Interviewer: How does a nanobody grip a mostly helical surface where acidic and basic side chains sit among greasy ones? That is the problem posed by this DksA/TraR C4-type zinc finger domain-containing protein, from candidate-phyla bacteria.

The target sequence: MNTKQYQQALEDEQHIVVAELRTLGVENPENPGDWITTSSGVNEADENVVADRTEDWAARRATLALLETRYKNIIRALNKIEAGTYGTCEICNNAIETARLDANPAARTCKTHLEAEGELEN

The starting nanobody: QVQLVESGGGLAQAGGSLRLSCAASGRTSSLNVMAWFRQPPGKEREFVAAGRRRSGATYYADSVKGRFTISRDNAKNTVYLQMNSLKPEDTAVYYCAAAMFALDFSPSSFKYWGQGTQVTVSS

In silico complex, binder last:
């Protein structure tokens, strides 16, 4: 498989995901690729202000979690390219469909095992 | 916030050409994939073409390969769809869509959408 196109797409996504992660938090020094949401840093006793800030934290953490998962899958896919194993389903070892890799170069499974992909260990 | 605005739709004869534009505005730095979808009368929205911002890679539905070309002007944050050799089957509302990354080329993988522009191809 010629992987140069997919490597370029993964590096482009990596650049964008890292930029977004930096606006949302700071990378955890003990767990590279695991990000910590930056606090707003305001102490406030107003229940409405506290509620708004709690919701802001939850939204940031949800977005951060999605980006962290994407980041890890990007790195995993790049490592597979370097190792010569890219494009193989982690469940059944069959080739991942080209159309699927075109849309999602960080895909870990073939279309048959799409639902199982979310259950794979990060 | 991202806003997408399509233009360039209209009426064409079979065998003719149209060029659609999609201008992106707002926080566009996170947009990696921009795509065109279309919704024919009485049918569901379907993928037409996609392009990646940095690599320039392009992808097409089989039904439009060789006839349609997606291109991008990064300075204007605008993506184009050049539609040649138009067929009546190309009649649809055409939508511009964008995402940071897509899991597939289905509508559910795209976060931002334009309001659509009508393309009608008469026989």
């Amino acid at each position: 498989m010629n992987t140069k196109q997919y490597q370029q797409a993964l590096e482009d996504e990596q650049h964008i995901v890292v930029a977004e992660l930096r606006t949302l938090g700071v990378e955890n020094p003990e767990n590279p690729g695991d990000w910590i949401t930056t606090s707003s840093g305001v102490n406030e006793a107003d229940e409405n202000v506290v509620a708004d800030r709690t919701e802001d934290w939850a939204a940031r953490r949800a977005t951060l979690a999605l980006l962290e998962t994407r980041y890890k899958n990007i790195i995993r896919a790049l490592n597979k390219i370097e190792a010569g194993t890219y494009g193989t389903c982690e469940i059944c070892n069959n080739a991942i469909e080209t159309a699927r890799l075109d849309a999602n170069p960080a895909a870990r499974t073939c279309k048959t095992h799409l639902e199982a992909e979310g259950e794979l260990e990060n | 916030q991202v806003q997408l605005v399509e233009s360039g739709g209209g009426l064409a004869q079979a065998g003719g050409s149209l060029r659609l534009s999609c201008a992106a505005s707002g926080r566009t730095s996170s947009l990696n994939v921009m795509a065109w979808f279309r919704q024919p009368p009485g049918k569901e929205r379907e993928f037409v073409a996609a392009g990646r911002r940095r690599s320039g890679a392009t992808y097409y539905a089989d039904s439009v390969k060789g006839r349609f070309t997606i291109s991008r002007d990064n300075a204007k944050n605008t993506v184009y769809l050049q539609m040649n050799s138009l067929k009546p089957e190309d009649t649809a509302v055409y939508y511009c869509a964008a995402a940071m990354f897509a899991l597939d080329f289905s509508p559910s993988s795209f976060k931002y959408w334009g309001q659509g522009t009508q393309v009608t191809v008469s026989s």

Designer: All structures and binding effects here are computed, not measured. Numbering runs sequentially along each chain, without an antibody scheme. Mutations are in the binder, and each mutant is compared with the template, the best design so far.

Interviewer: Is R52K, in CDR2, harmful or helpful to the complex?

Designer: Harmful, the predictions say. Arg52 forms a salt bridge with target Glu13, packs against Ala9 and Pro105, and hydrogen-bonds to the backbone of Asp102 and Ala103. Lysine keeps only the backbone bonds, so charge alone seems insufficient.

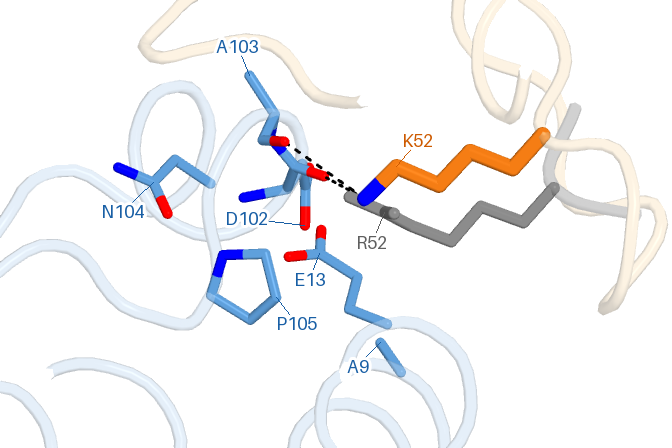
R52K near target Glu13, Asp102 and Ala103, with the old side chain gray, the new one orange and target residues blue. Each close-up shows one of several predicted models, with close polar atoms joined by dashes; only those that persist from model to model count as bonds in the text.

Interviewer: Quick check on L103E, in CDR3: gain, loss or wash?

Designer: A predicted gain, and it becomes the template. Leucine only grazes a polar patch. Glutamate forms salt bridges with target Arg70 and Arg100, and hydrogen-bonds to Asn104 and the Arg100 backbone. That apparently outweighs the like charge of nearby target Glu117.

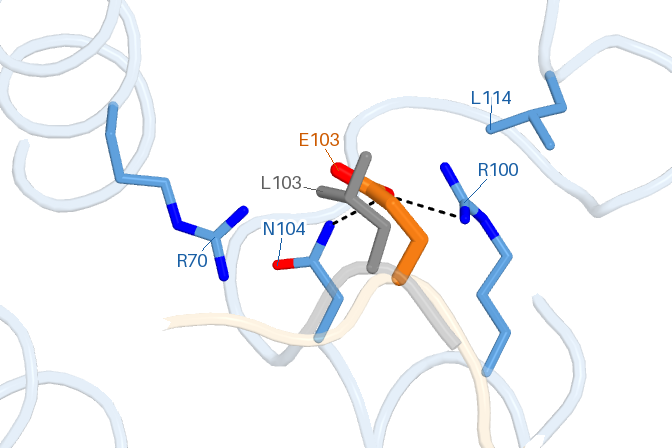
L103E among target Arg70, Arg100 and Asn104.

Interviewer: True or false: S30K, in CDR1, would outperform the template.

Designer: False, they roughly tie in the prediction, so the template stays. Lysine rests against target Glu20 as serine does, without forming a salt bridge.

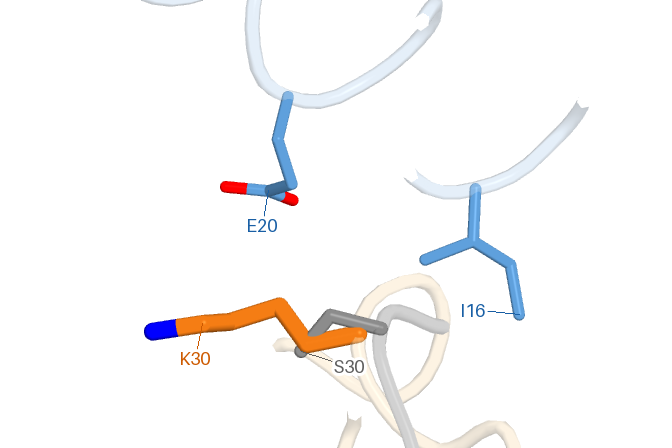
S30K beside target Ile16 and Glu20.

Interviewer: Does A102P, in CDR3, hurt or help?

Designer: It is predicted to help, and is carried forward. Like alanine, proline only brushes target Ala103 and Asn104. Elsewhere, binder Phe101 gains packing on target Ile16 and binder Ser29 bonds to Glu20, though the Glu103 bridge to target Arg70 and the Asn32 bond to target Glu13 go. Proline may stiffen the loop in a useful shape.

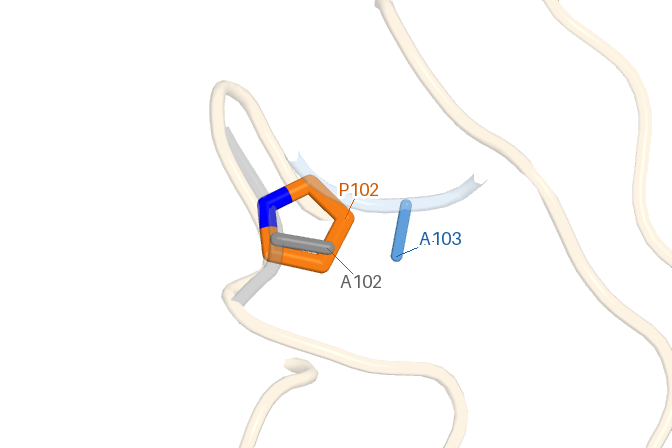
A102P next to target Ala103.

Interviewer: R52L: gain, loss or wash?

Designer: A computed loss. Leucine's side chain cannot form the salt bridge to target Glu13 or the backbone bonds, and it scarcely reaches Ala9.

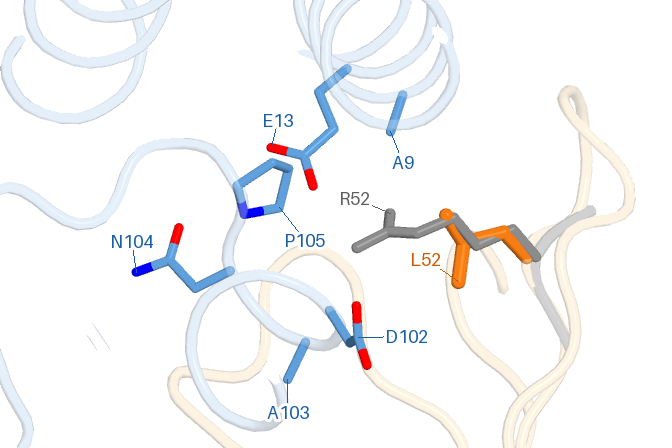
R52L near target Ala9, Glu13 and Asp102.

Interviewer: True or false: R52Q would beat the template.

Designer: False, it is predicted to fall far short. Glutamine is polar but shorter and neutral, and merely skims target Ala9 and Asp102. All three replacements suggest that this spot needs arginine's reach and its broad, charged tip.

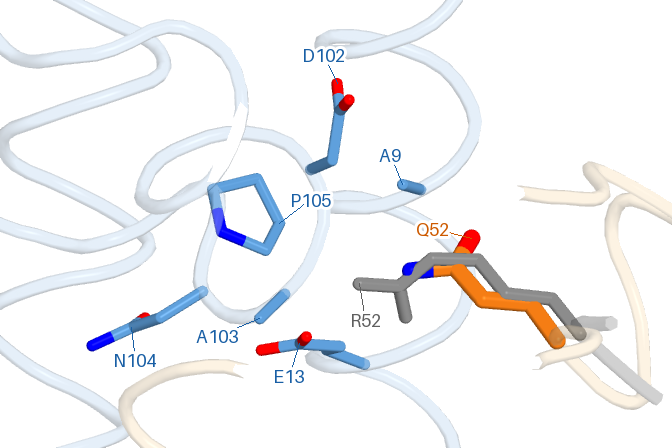
R52Q near target Ala9, Glu13 and Asp102.

Interviewer: Are M100N, F101W and F105N, together in CDR3, harmful or helpful?

Designer: Very harmful, by prediction. Asn100 gives up methionine's packing on target Ile16 and Glu20, Trp101 also loses Ile16, and Asn105 trades target Asp102 and Ala103 for Ala99. Binder Arg27 and Ser29 both let go of Glu20. Lost hydrophobic cover is a plausible cause, but no single mutation can be blamed.

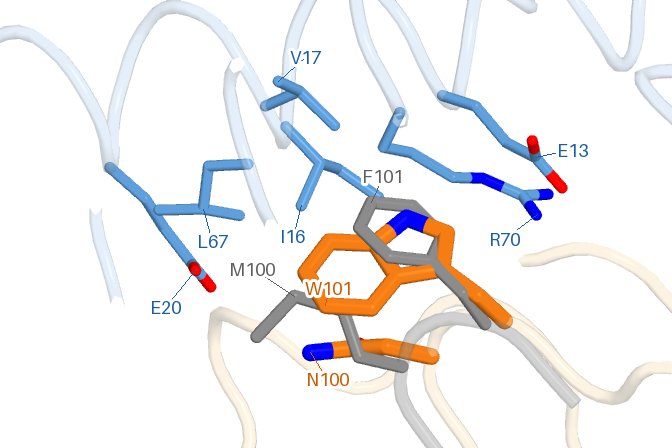
F101W and M100N against target Ile16, Val17, Glu20 and Arg70.

Interviewer: And M100F: gain, loss or wash?

Designer: A modelled loss. Phenylalanine keeps methionine's contacts with target Ile16 and Glu20 and adds Leu67, but binder Phe101 slips off Ile16 and Ser29 loses its bond to Glu20. The rigid ring may disturb neighbours that flexible methionine accommodates.

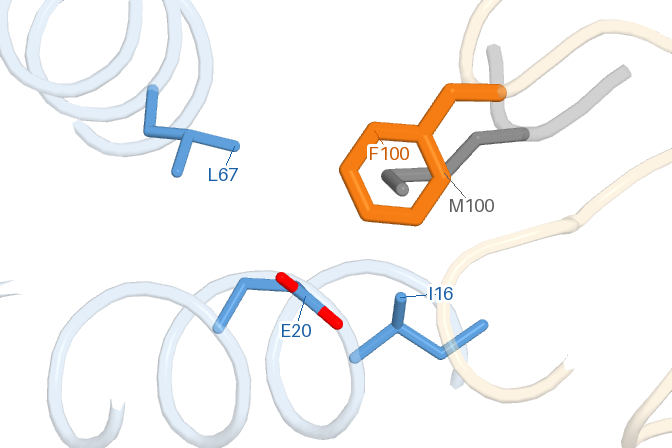
M100F against target Ile16, Glu20 and Leu67.

Interviewer: True or false: F101Q would outperform the template.

Designer: False, it is expected to do far worse. Phe101 lies against target Glu13, Ile16, Val17 and Arg70, suggesting a hydrophobic anchor. With glutamine, no reliable binding arrangement emerges, so its contacts cannot be described.

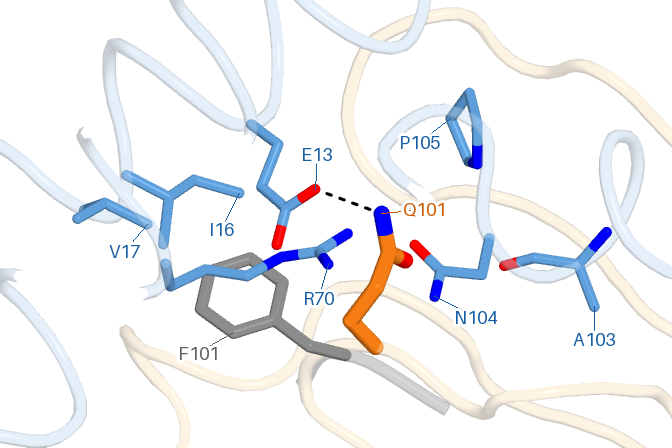
F101Q with target Glu13, Ile16, Val17 and Arg70.

Interviewer: Is F105Y harmful or helpful?

Designer: Harmful in the model. Both rings sit on target Asp102 and Ala103, so the contacts don't explain it. Perhaps the added hydroxyl is costly to shield from water.

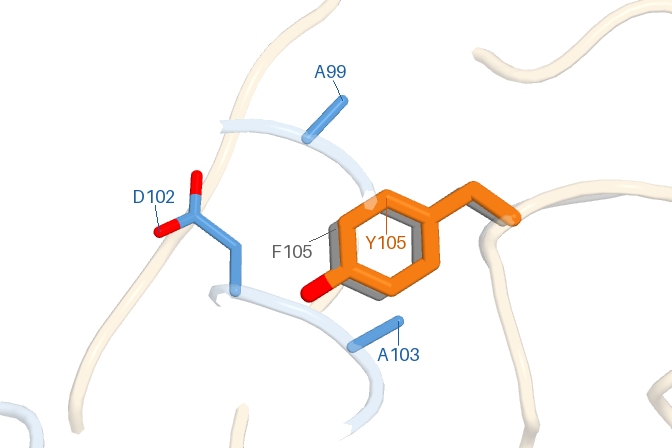
F105Y over target Asp102 and Ala103.

Interviewer: A quick check on N32A, in CDR1: gain, loss or wash?

Designer: A predicted loss. Asn32 packs against target Ile16, which the smaller alanine hardly reaches. Binder Phe101 loses Ile16 too, so asparagine may help support that cluster.

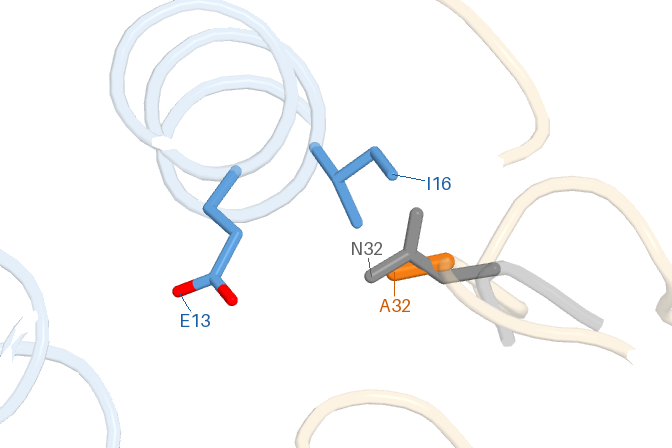
N32A near target Glu13 and Ile16.

Interviewer: True or false: P102G would improve on the template.

Designer: False, the computed result is far worse. Glycine adds a backbone bond to target Arg70, and binder Glu103 regains its bridge there. However, binder Arg54 and Phe101 both leave target Ile16. A looser loop could cost more than the new bonds repay.

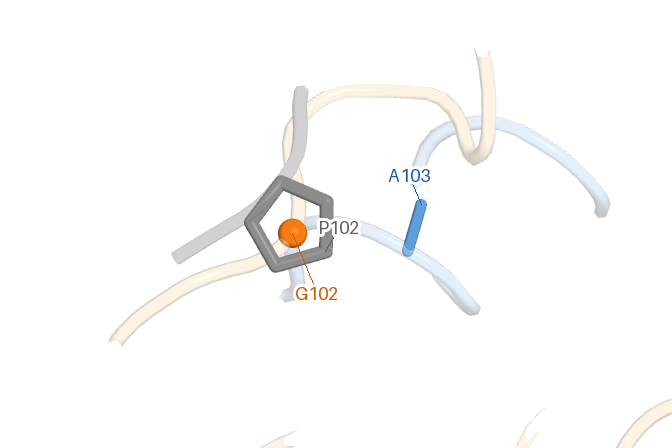
P102G next to target Ala103.

Interviewer: Do R54T, M100I and E103S together hurt or help?

Designer: They are predicted to hurt. In CDR2, Thr54 replaces a salt bridge to target Asp12 with a hydrogen bond and loses His15 and Ile16. Binder Ile100 makes only glancing contact with Ile16. Ser103 keeps the backbone bond to target Arg100 but loses the salt bridge and the Asn104 bond. Their shares of the loss cannot be separated.

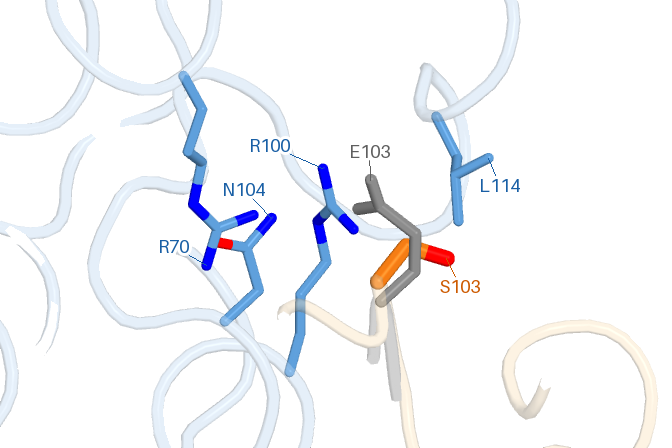
E103S near target Arg70, Arg100 and Asn104.

Interviewer: S29P, in CDR1: gain, loss or wash?

Designer: A wash in the predictions, so serine stays. Proline still leans on target Glu20 without serine's hydrogen bond, which therefore seems dispensable.

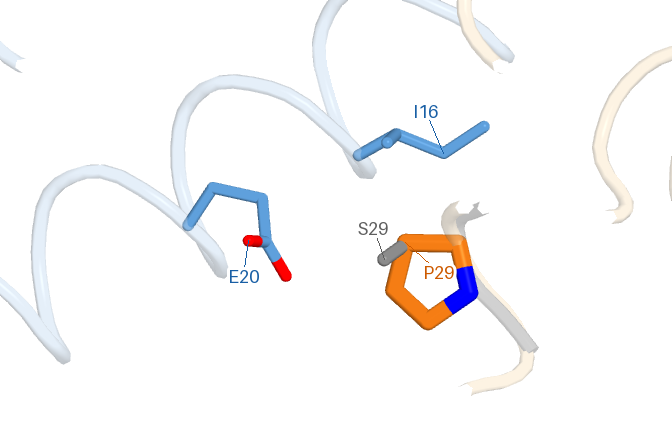
S29P beside target Ile16 and Glu20.

Interviewer: True or false: R54K, Y59A and K111A together would outperform the template.

Designer: True, as predicted, and all three enter the template. Lys54 still packs on target Asp12 but loses the salt bridge, along with His15 and Ile16. In CDR2, Ala59 touches target Asp102 as tyrosine does, while CDR3 position 111 has no stable contact either way. Binder Arg52 gains packing on target Pro105. These contacts don't readily explain the gain, and no one mutation can take the credit.

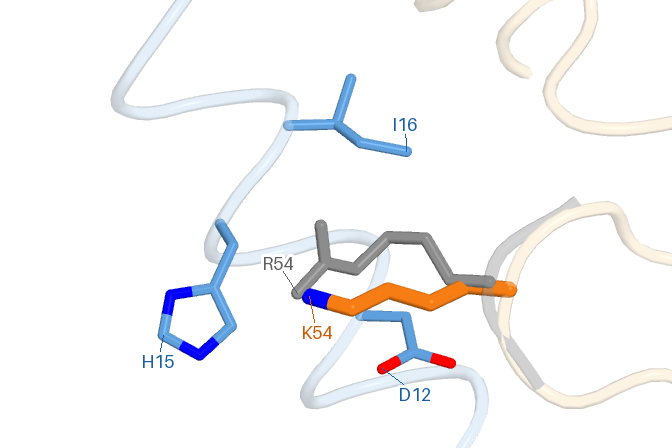
R54K near target Asp12, His15 and Ile16.

Interviewer: Is P102W harmful or helpful?

Designer: Very harmful, according to the model. Tryptophan packs on target Ala103, which proline only grazes, but binder Phe101 loses target Glu13 and binder Ala59 loses target Asp102. Alanine, glycine and tryptophan all trail proline, suggesting that loop shape matters more here than direct contact.

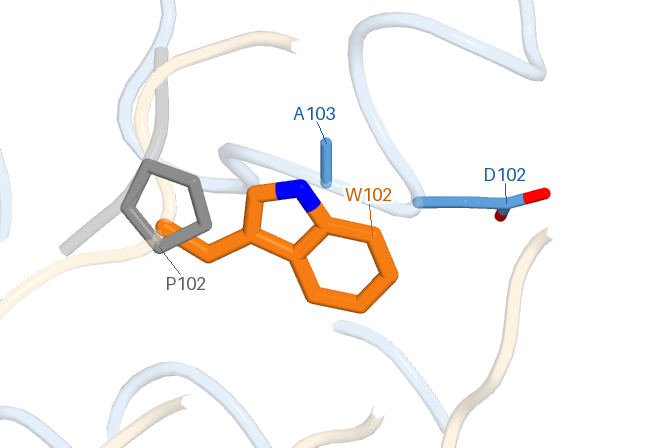
P102W against target Asp102 and Ala103.

Interviewer: K54R, F101W and D104H together: gain, loss or wash?

Designer: A large predicted loss. Arg54 packs on target Asp12 without recovering its salt bridge. Trp101 exchanges target Ile16 for Leu67, and His104, in CDR3, settles on target Leu114, which aspartate only skims. Binder Arg27 and Ser29 lose their bonds to target Glu20. The earlier mutant containing F101W loses those too, making tryptophan a suspect, though it is never tried alone.

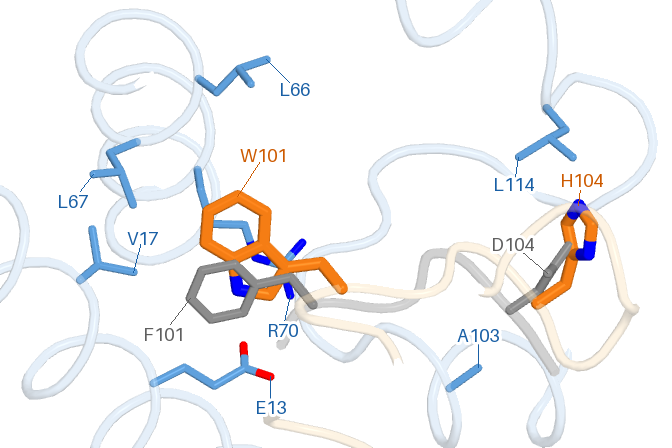
F101W and D104H with target Val17, Leu67, Arg70 and Leu114.

Interviewer: Which design comes out best overall?

Designer: The one carrying R54K, Y59A, A102P, L103E and K111A. It is predicted to bind far better than the start, and its interface is modelled with confidence.

Its sequence: QVQLVESGGGLAQAGGSLRLSCAASGRTSSLNVMAWFRQPPGKEREFVAAGRRKSGATAYADSVKGRFTISRDNAKNTVYLQMNSLKPEDTAVYYCAAAMFPEDFSPSSFAYWGQGTQVTVSS

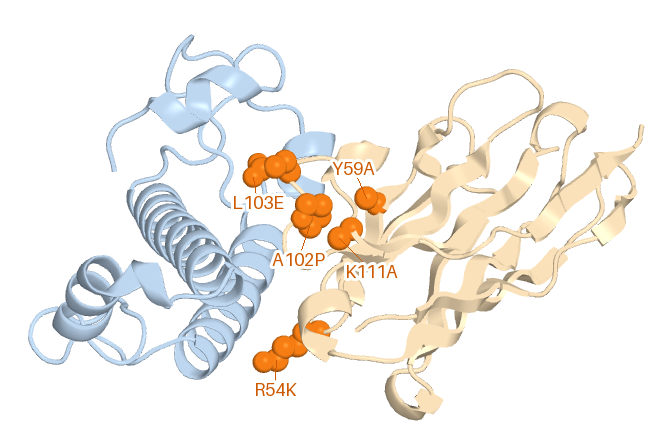
The final complex, with the target pale blue, the binder pale orange and side chains that differ from the start as orange spheres.

Interviewer: So what does this target want from a binder?

Designer: The predictions favor a hydrophobic centre with well-placed charges around it. Binder Phe101 covers target Ile16 and Val17, with Met100 and Asn32 also on Ile16, while binder Phe105 rests on target Asp102 and Ala103. Binder Arg52 links target Glu13 to the backbone of those same two residues, binder Glu103 pairs with target Arg100, and binder Arg27 with target Glu20. Proline is preferred at binder position 102, probably for its rigidity, while positions 29 and 30 tolerate the changes tried.

On the binder, the predictions argue against replacing Arg52, making position 101 polar, shrinking Asn32, putting a ring at 100 or a hydroxyl on Phe105, and placing glycine or a bulky residue at 102. Extra contacts do not appear to pay when they pull Phe101 off target Ile16.